The target is 3-hydroxyacyl-ACP dehydratase from Lactobacillus.

Target sequence: MELNSVQIQAITDYDTPLSFLDKVIQLDETQIQAIANITMGEGFFQGHFPGNPVMPGVLTIQSMVQAAEVYCHEQGIPVPTLSQLKKARFKKMITPGNQLKIILKQTNLEKNKIEFSGEALVNDEIACSANLSFLLND

Starting nanobody, numbered sequentially along the chain: DVQLQASGGGSVQAGGSLRLSCVASQNVEDFLNVGWYRQVPGSQRERVALIRDDSPTYAGSVEGRFTISRDNAKNSIYLQMNNLKPEDSAVYYCRALRGRAYWGQGTQVTVSS

Predicted structure:
Amino acid sequence: MELNSVQIQAITDYDTPLSFLDKVIQLDETQIQAIANITMGEGFFQGHFPGNPVMPGVLTIQSMVQAAEVYCHEQGIPVPTLSQLKKARFKKMITPGNQLKIILKQTNLEKNKIEFSGEALVNDEIACSANLSFLLND
Amino acid sequence: DVQLQASGGGSVQAGGSLRLSCVASQNVEDFLNVGWYRQVPGSQRERVALIRDDSPTYAGSVEGRFTISRDNAKNSIYLQMNNLKPEDSAVYYCRALRGRAYWGQGTQVTVSS
């Protein structure tokens, strides 16, 4: 299954520039793969760390969160709320203008919880990996 | 380990009705959701209807014409399809979600003009 940015925004309800996913290139019963553009807009960085790019890892994790929201919607699962981030590893600096391939693989699904193994790739090399746990309400 | 057996497909003229049935090998109330999907050759499988916590949802193209229901005593999931159109022709699959997705074998629906 493939989704474009308009379809993704209808699911996640984020406004630009907070919507990071350009498209979903694969969505099946166990995983989602999406393309993300990390836009380090001047307004976001002006207030936090002038002259030093703010925490690309946080934005990379937010891209993974948005991919999980799309995955859950398409599976008929309630909107997930991030509850834990484990084993986060940041192997490469991600800078503004990089295009990320986000891969989330479902590792657990229960009535009130879903978990993923997440990776973000730049030029087909892992730049970030993490395990994400989400609460499912209602 | 969960087995789903779909049935009730067939050929009808436009404006007709069909009722699809899906029998599960385990209690249907134990799943996170249950639903019906359809696939036309050469296209991706699409969600048609879903029940989560007794709350049904439908694809926009079938809303008002299709009704999903379940019967826990019979471990069955149903799709009542009314006012059928030629574009409703597809293989219909039932699906149940618990830990992972389980699929029925599919049943063909053909709607002629």
């Amino acid at each position: 299954m493939e989704l474009n940015s308009v379809q993704i925004q209808a699911i996640t309800d984020y406004d630009t520039p907070l919507s990071f996913l350009d498209k979903v290139i694969q969505l099946d019963e166990t995983q989602i793969q999406a393309i993300a553009n990390i836009t380090m807009g001047e307004g976001f960085f002006q207030g936090h760390f002038p002259g030093n790019p703010v925490m690309p890892g946080v934005l990379t994790i937010q891209s993974m969160v948005q991919a999980a929201e799309v995955y859950c919607h398409e599976q008929g699962i309630p909107v997930p709320t991030l509850s834990q981030l484990k084993k986060a590893r940041f192997k490469k600096m991600i800078t503004p203008g990089n295009q990320l391939k986000i891969i989330l693989k479902q590792t657990n699904l229960e009535k009130n919880k879903i978990e993923f193994s997440g990776e973000a790739l730049v030029n087909d090399e892992i730049a970030c990996s993490a395990n994400l746990s989400f609460l499912l309400n209602d | 380990d969960v087995q789903l057996q779909a049935s009730g497909g067939g050929s009808v003229q436009a404006g007709g009705s069909l009722r699809l049935s899906c029998v599960a090998s385990q209690n249907v109330e134990d799943f996170l959701n249950v639903g019906w999907y359809r696939q036309v050759p050469g296209s991706q499988r699409e969600r048609v209807a879903l029940i989560r916590d007794d709350s049904p949802t439908y694809a926009g193209s079938v809303e008002g014409r299709f009704t999903i229901s379940r019967d826990n005593a019979k471990n069955s999931i149903y799709l009542q399809m009314n006012n059928l159109k030629p574009e409703d022709s597809a293989v219909y699959y039932c699906r149940a979600l618990r830990g992972r997705a389980y699929w029925g074998q599919g049943t063909q629906v053909t709607v002629s003009s």

Every structure and binding effect described here is computed, and none is measured.

We begin by changing the binder's Ala101 to Arg, and predicted binding is far weaker. Ala101, in CDR3, rests against the target's Glu29. Arginine might seem a natural partner for a glutamate, but the variant has no reliable docked position. Probably the space suits a methyl group and cannot take a long side chain. The starting design remains the parent, the best design so far, on which the next edit is made.

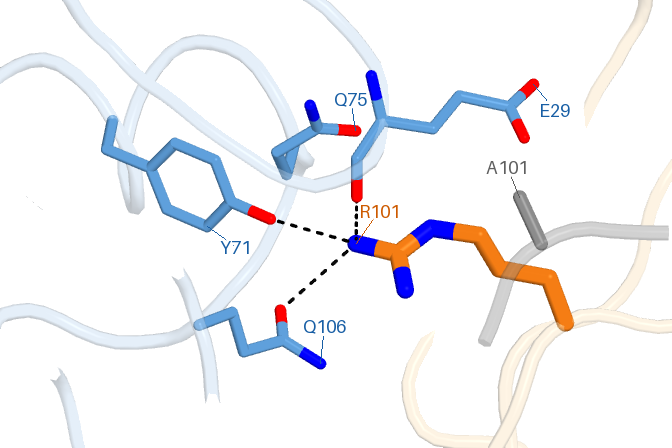
Binder Ala101 to Arg near target Glu29, Tyr71, Gln75 and Gln106, with the old side chain gray, the new one orange and target residues blue. Throughout, dashed lines are the polar contacts of just the one model drawn; a bond that most other predictions lack is treated as absent in the text.

Next comes Leu97 to Asn, also in CDR3, and predicted binding again weakens sharply. The leucine lies against the target's Ile77 and Leu109, forming a small hydrophobic cluster. With asparagine, no convincing complex emerges. The two residues are similar in size, so the likely trouble is a polar amide facing hydrocarbon that offers it no hydrogen bonds. We keep the leucine.

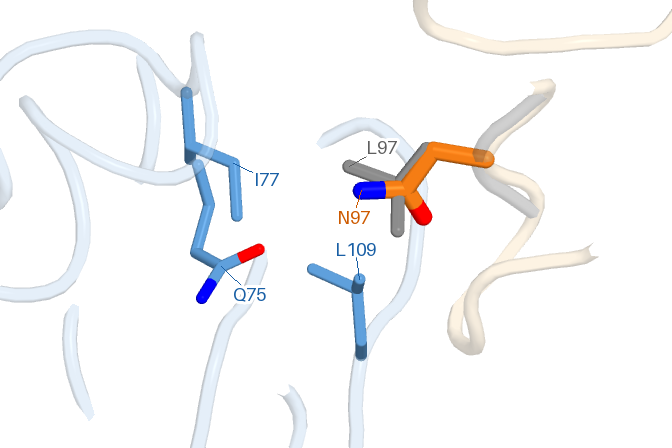
Binder Leu97 to Asn, laid onto the earlier design's pose, with target Gln75, Ile77 and Leu109.

Two positions along that loop, we change Gly99 to Asn. Predicted binding is stronger. Glycine hydrogen-bonds through its backbone to Gln106, on a target strand, and asparagine makes the same bond, so the contacts do not explain the gain. Asparagine is less flexible than glycine yet tolerates many of the same turn shapes, so it may steady the loop. This design becomes the parent.

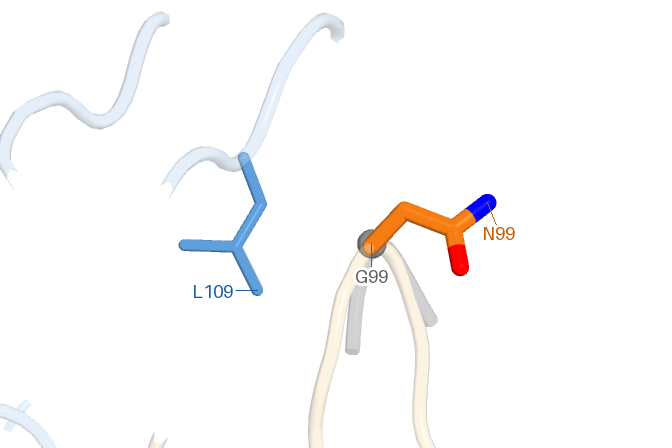
Binder Gly99 to Asn beside target Leu109.

Moving to CDR1, Asn33 to Lys makes predicted binding much weaker. The asparagine hydrogen-bonds to the backbone of the target's Gln75 and Gly76, where a helix gives way to a loop. With lysine, the nanobody's placement becomes uncertain. Bonds to a backbone demand the right reach and angle, which a short amide can supply and a long, charged chain probably cannot. Asn33 stays.

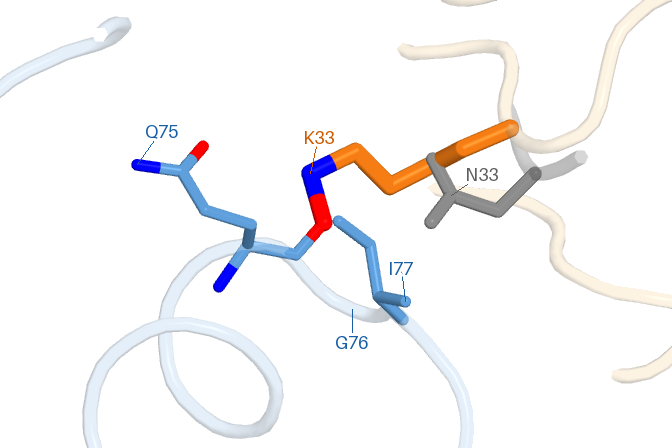
Binder Asn33 to Lys with target Gln75, Gly76 and Ile77.

The next step pairs Leu32 to Ile, in CDR1, with Asp53 to Ser, in CDR2. The result is stronger predicted binding. Leucine lay against the target's Leu109, Glu110 and Lys111, whereas isoleucine exchanges Glu110 for Ile77, joining the hydrophobic patch that the binder's Leu97 uses. At position 53, aspartate sat close to the target's Asp138, two negative charges side by side, and serine replaces that pairing with a hydrogen bond.

Two more hydrogen bonds appear, one from the backbone of the binder's own Glu29 to the target's Lys111, and one from the binder's Arg52 to the backbone of the target's Gly76. Both edits make chemical sense, but this step cannot divide the credit. Both go into the new parent.

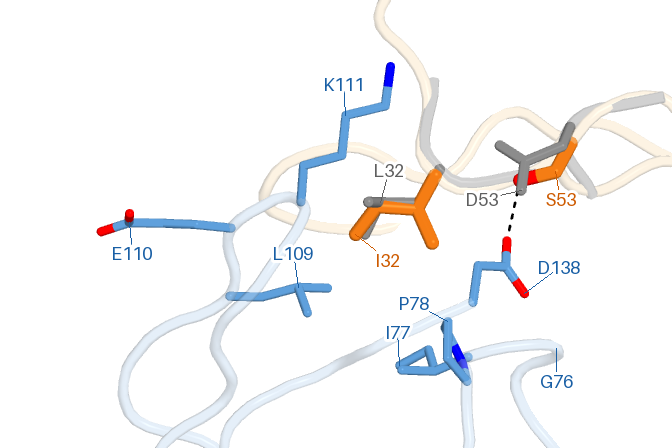
Binder Leu32 to Ile and Asp53 to Ser, with target Gly76, Ile77, Pro78, Leu109, Glu110, Lys111 and Asp138.

Back in CDR3, Arg98 to Lys leaves predicted binding about the same. Either side chain only grazes the target's Leu109, and the positive charge is preserved. The backbone bond from the binder's Asn99 to the target's Gln106 disappears with no evident cost. The parent keeps its arginine.

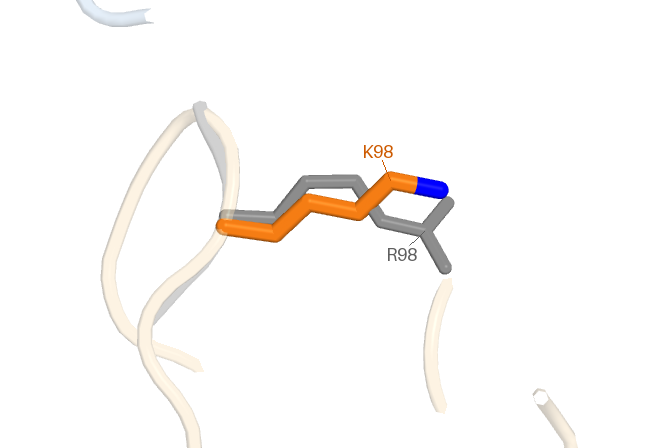
Binder Arg98 to Lys, with no target residue near enough to draw.

Now we combine Ser55 to Asn with Arg98 to Lys, and predicted binding is essentially unchanged. Position 55, in CDR2, has no lasting contact with the target as either residue, and Lys98 again just brushes the target's Leu109. These conservative swaps at the margins seem to offer the target nothing new, and neither is kept.

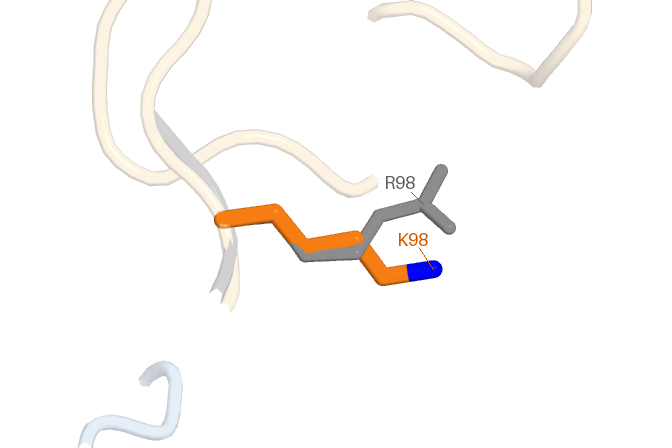
Binder Arg98 to Lys, one of this step's two edits, with no target residue in drawing range.

With Val28 to Ile, in CDR1, predicted binding holds level. Neither residue engages the target steadily, so the extra carbon has nothing there to bury against. The neighbouring binder Glu29 loses its backbone bond to the target's Lys111, which suggests that this bond is dispensable. We stay with valine.

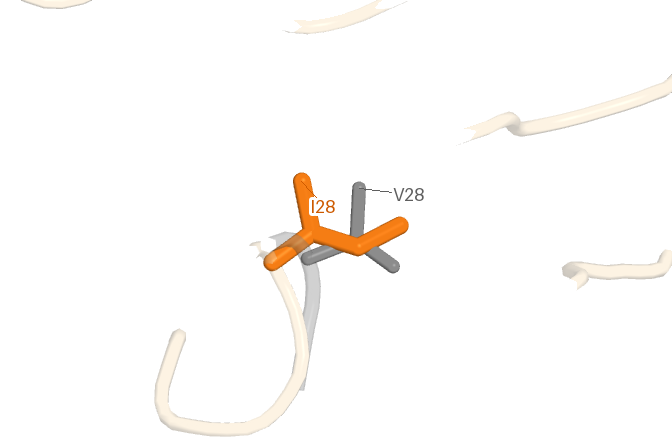
Binder Val28 to Ile, with no target residue close enough to show.

Taken alone, Ser55 to Asn makes no real difference to predicted binding. Once more, neither small polar side chain finds a steady partner on the target. This agrees with the earlier pairing, and the parent stands.

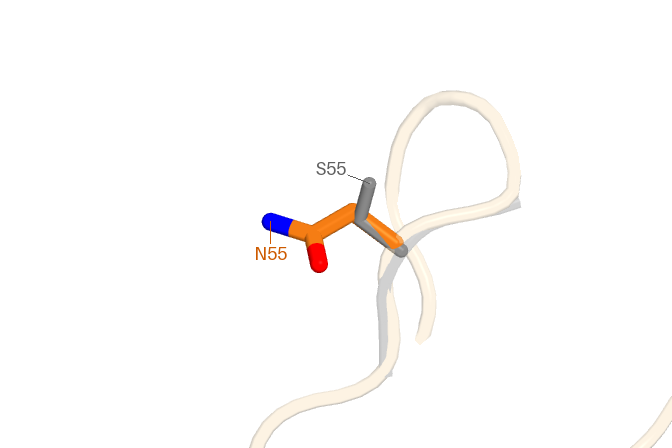
Binder Ser55 to Asn, with no target residue near enough to draw.

We then try Val34 to Phe together with Arg98 to Lys. Predicted binding stays roughly where it was. Position 34, in CDR1, makes no consistent target contact before or after, while position 98 keeps its glancing touch on the target's Leu109. The backbone bond from the binder's Asn99 to the target's Gln106 drops out again, still without a clear penalty. Neither edit is carried forward.

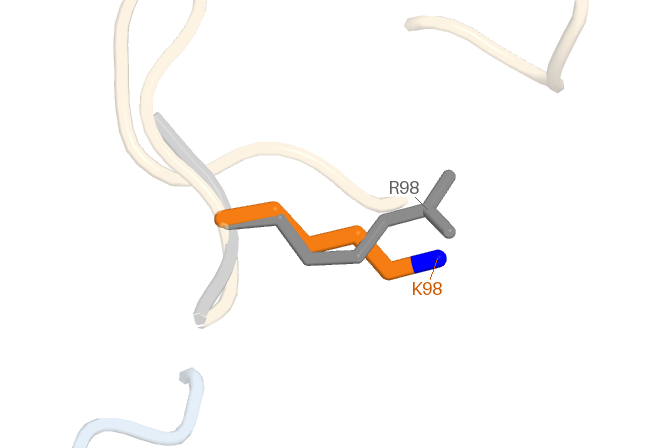
Binder Arg98 to Lys, from the pair with Val34 to Phe, with no target residue close enough to show.

The following step changes the binder's Glu29 to Trp and Ser53 to Gly, and predicted binding is weaker. Tryptophan preserves the bond to the target's Lys111, which comes from the backbone. Glycine, though, has no hydroxyl, and the hydrogen bond to the target's Asp138 is gone. That loss is the visible explanation, although the bulky tryptophan may contribute. The parent is unchanged.

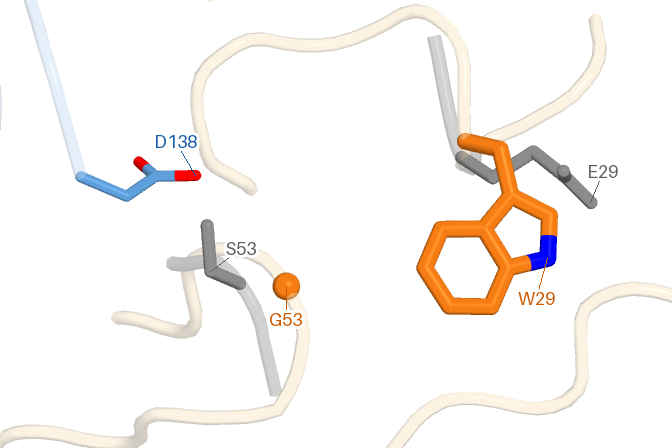
Binder Glu29 to Trp and Ser53 to Gly, with target Asp138.

At the same two binder positions, Glu29 to Asp with Ser53 to Asp also gives weaker predicted binding. Position 29 still bonds through its backbone to the target's Lys111. Position 53 gives up its hydrogen bond and once again sets a negative charge beside the target's Asp138. Repulsion is a plausible cause, though the edits are not separated. We discard both.

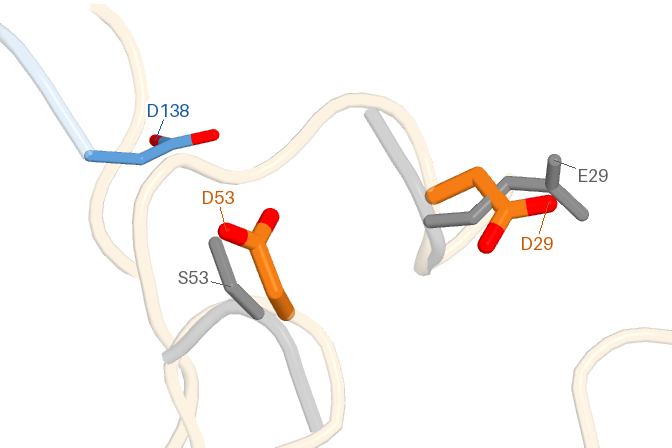
Binder Glu29 to Asp and Ser53 to Asp, with target Asp138.

Val34 to Phe by itself has no appreciable effect on predicted binding. Like valine, the ring makes no steady contact with the target. Added hydrophobic surface seems to earn nothing when it does not meet the partner, so valine remains.

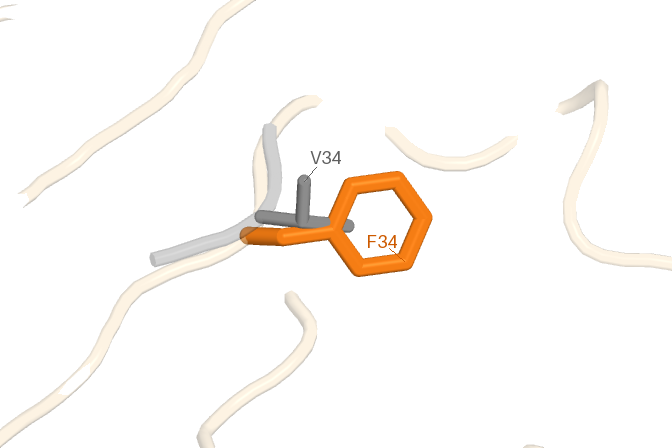
Binder Val34 to Phe, with no target residue in drawing range.

Now we edit Arg52 to Pro, in CDR2, and Arg95 to Thr, in CDR3. Predicted binding is far weaker. In the parent, Arg52 hydrogen-bonds to the backbone of the target's Gly76, lies against Pro78 and Asp138, and forms a salt bridge with that aspartate. Arg95 hydrogen-bonds to the target's Gln75. The variant has no dependable binding pose. Both replacements lack arginine's reach and charge, and proline may also distort the loop, but we cannot say which edit costs more. Both arginines stay.

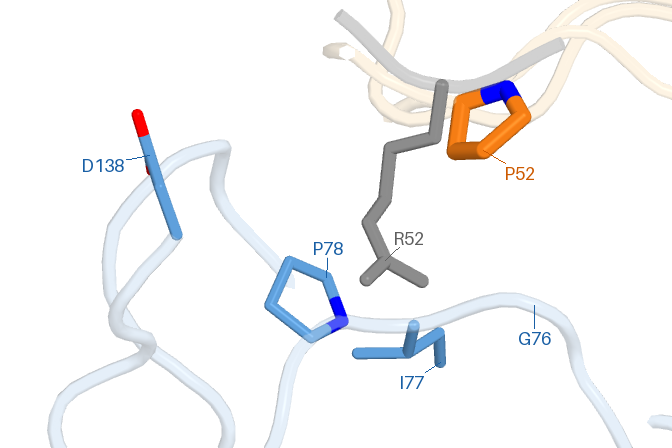
Binder Arg52 to Pro, one of this step's two edits, with target Gly76, Ile77, Pro78 and Asp138.

For the binder's Glu29 to Leu, predicted binding is about equal to the parent's. The backbone bond to the target's Lys111 survives, as it did with tryptophan and aspartate. This side chain appears to matter little, which points toward position 53 in the two earlier pairs without proving the case. We keep the glutamate.

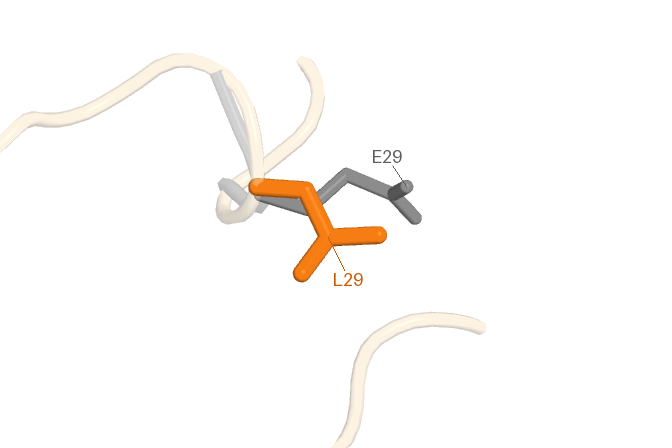
Binder Glu29 to Leu, with no target residue near enough to draw.

Returning to CDR3, we change Asn99 to Trp, and predicted binding becomes much weaker. The backbone bond to the target's Gln106 is still present, so the contacts do not account for the drop. A position that accepts glycine and favors asparagine may need a turn shape, or a compactness, that tryptophan cannot provide. Asn99 is retained.

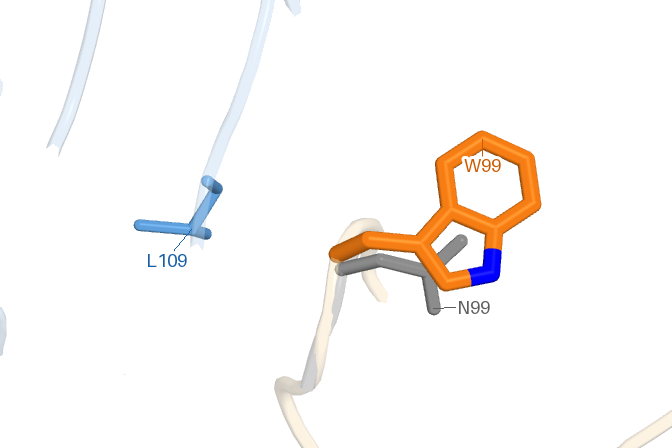
Binder Asn99 to Trp beside target Leu109.

In CDR1, Phe31 to Arg yields far weaker predicted binding. The phenylalanine makes only a slight contact with the target's Lys111, yet with arginine the complex cannot be placed with confidence. So light a contact hardly explains this. The ring may support the shape of its own loop, or the new positive charge may be unwelcome near that lysine. The edit is dropped.

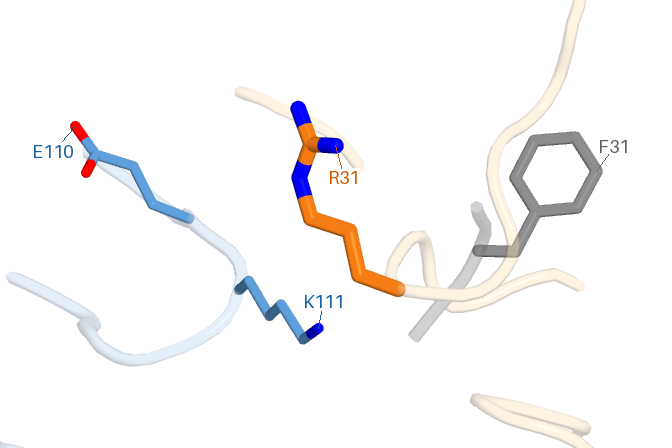
Binder Phe31 to Arg with target Glu110 and Lys111.

We next combine Ile32 to Asp with Asn99 to Phe. Here too, predicted binding is greatly weakened. In the parent, Ile32 nestles against the target's Ile77, Leu109 and Lys111, and Asn99 bonds through its backbone to the target's Gln106. The variant finds no convincing fit. Aspartate would put a charge on a hydrophobic patch, and phenylalanine brings another large ring to position 99, so either could be responsible. Neither is adopted.

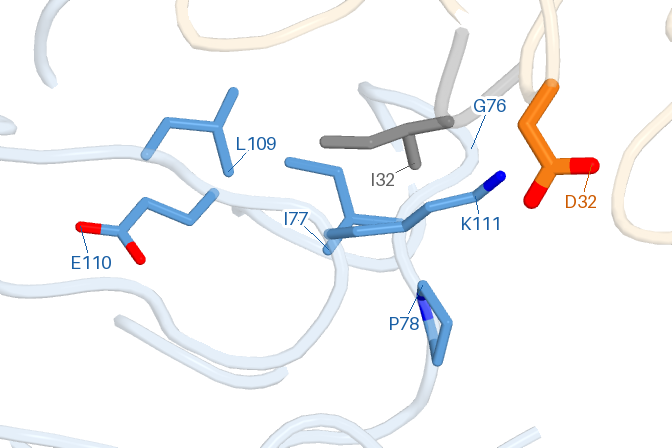
Binder Ile32 to Asp, laid onto the earlier design's pose, with target Gly76, Ile77, Pro78, Leu109, Glu110 and Lys111.

The best design overall therefore carries three edits: Leu32 to Ile, Asp53 to Ser and Gly99 to Asn. Its predicted binding is far stronger than that of the starting nanobody, and its modelled interface is moderately confident.

Final sequence: DVQLQASGGGSVQAGGSLRLSCVASQNVEDFINVGWYRQVPGSQRERVALIRSDSPTYAGSVEGRFTISRDNAKNSIYLQMNNLKPEDSAVYYCRALRNRAYWGQGTQVTVSS

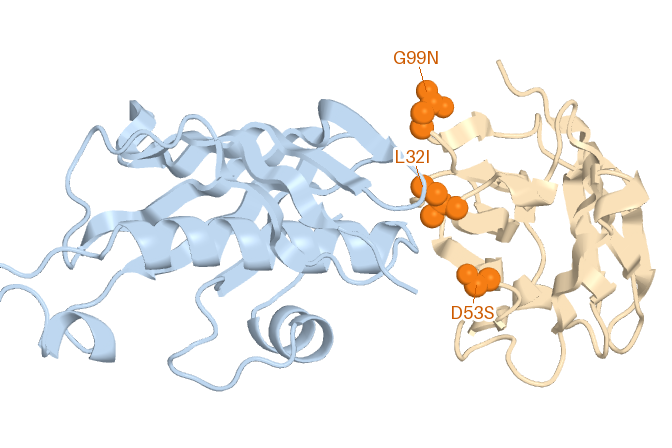
The whole final complex, with the target pale blue, the binder pale orange and the side chains that differ from the start as orange spheres.

So what does this target want? The predictions favor aliphatic side chains at binder positions 32 and 97, covering the target's Ile77 and Leu109. Beside that patch, they favor hydrogen-bond donors of the right length: the binder's Asn33 for the backbone of the target's Gln75 and Gly76, and its Arg95 for Gln75. Facing the target's Asp138, they favor arginine at binder position 52 and a small hydroxyl at 53, though those positions were only edited in pairs.

They also favor the binder's Phe31, a compact asparagine at 99 and a small residue at 101. The framework adds hydrogen bonds that no edit tested, from the binder's Trp103 to the target's Glu29 and from its Arg47 to the backbone of the target's Glu74. The swaps tried alone at binder positions 28, 29, 34, 55 and 98 matter little. What the predictions disfavor is polarity or charge on the hydrophobic patch, an acid next to the target's Asp138, large rings at binder position 99, and long positive side chains at 31, 33 or 101.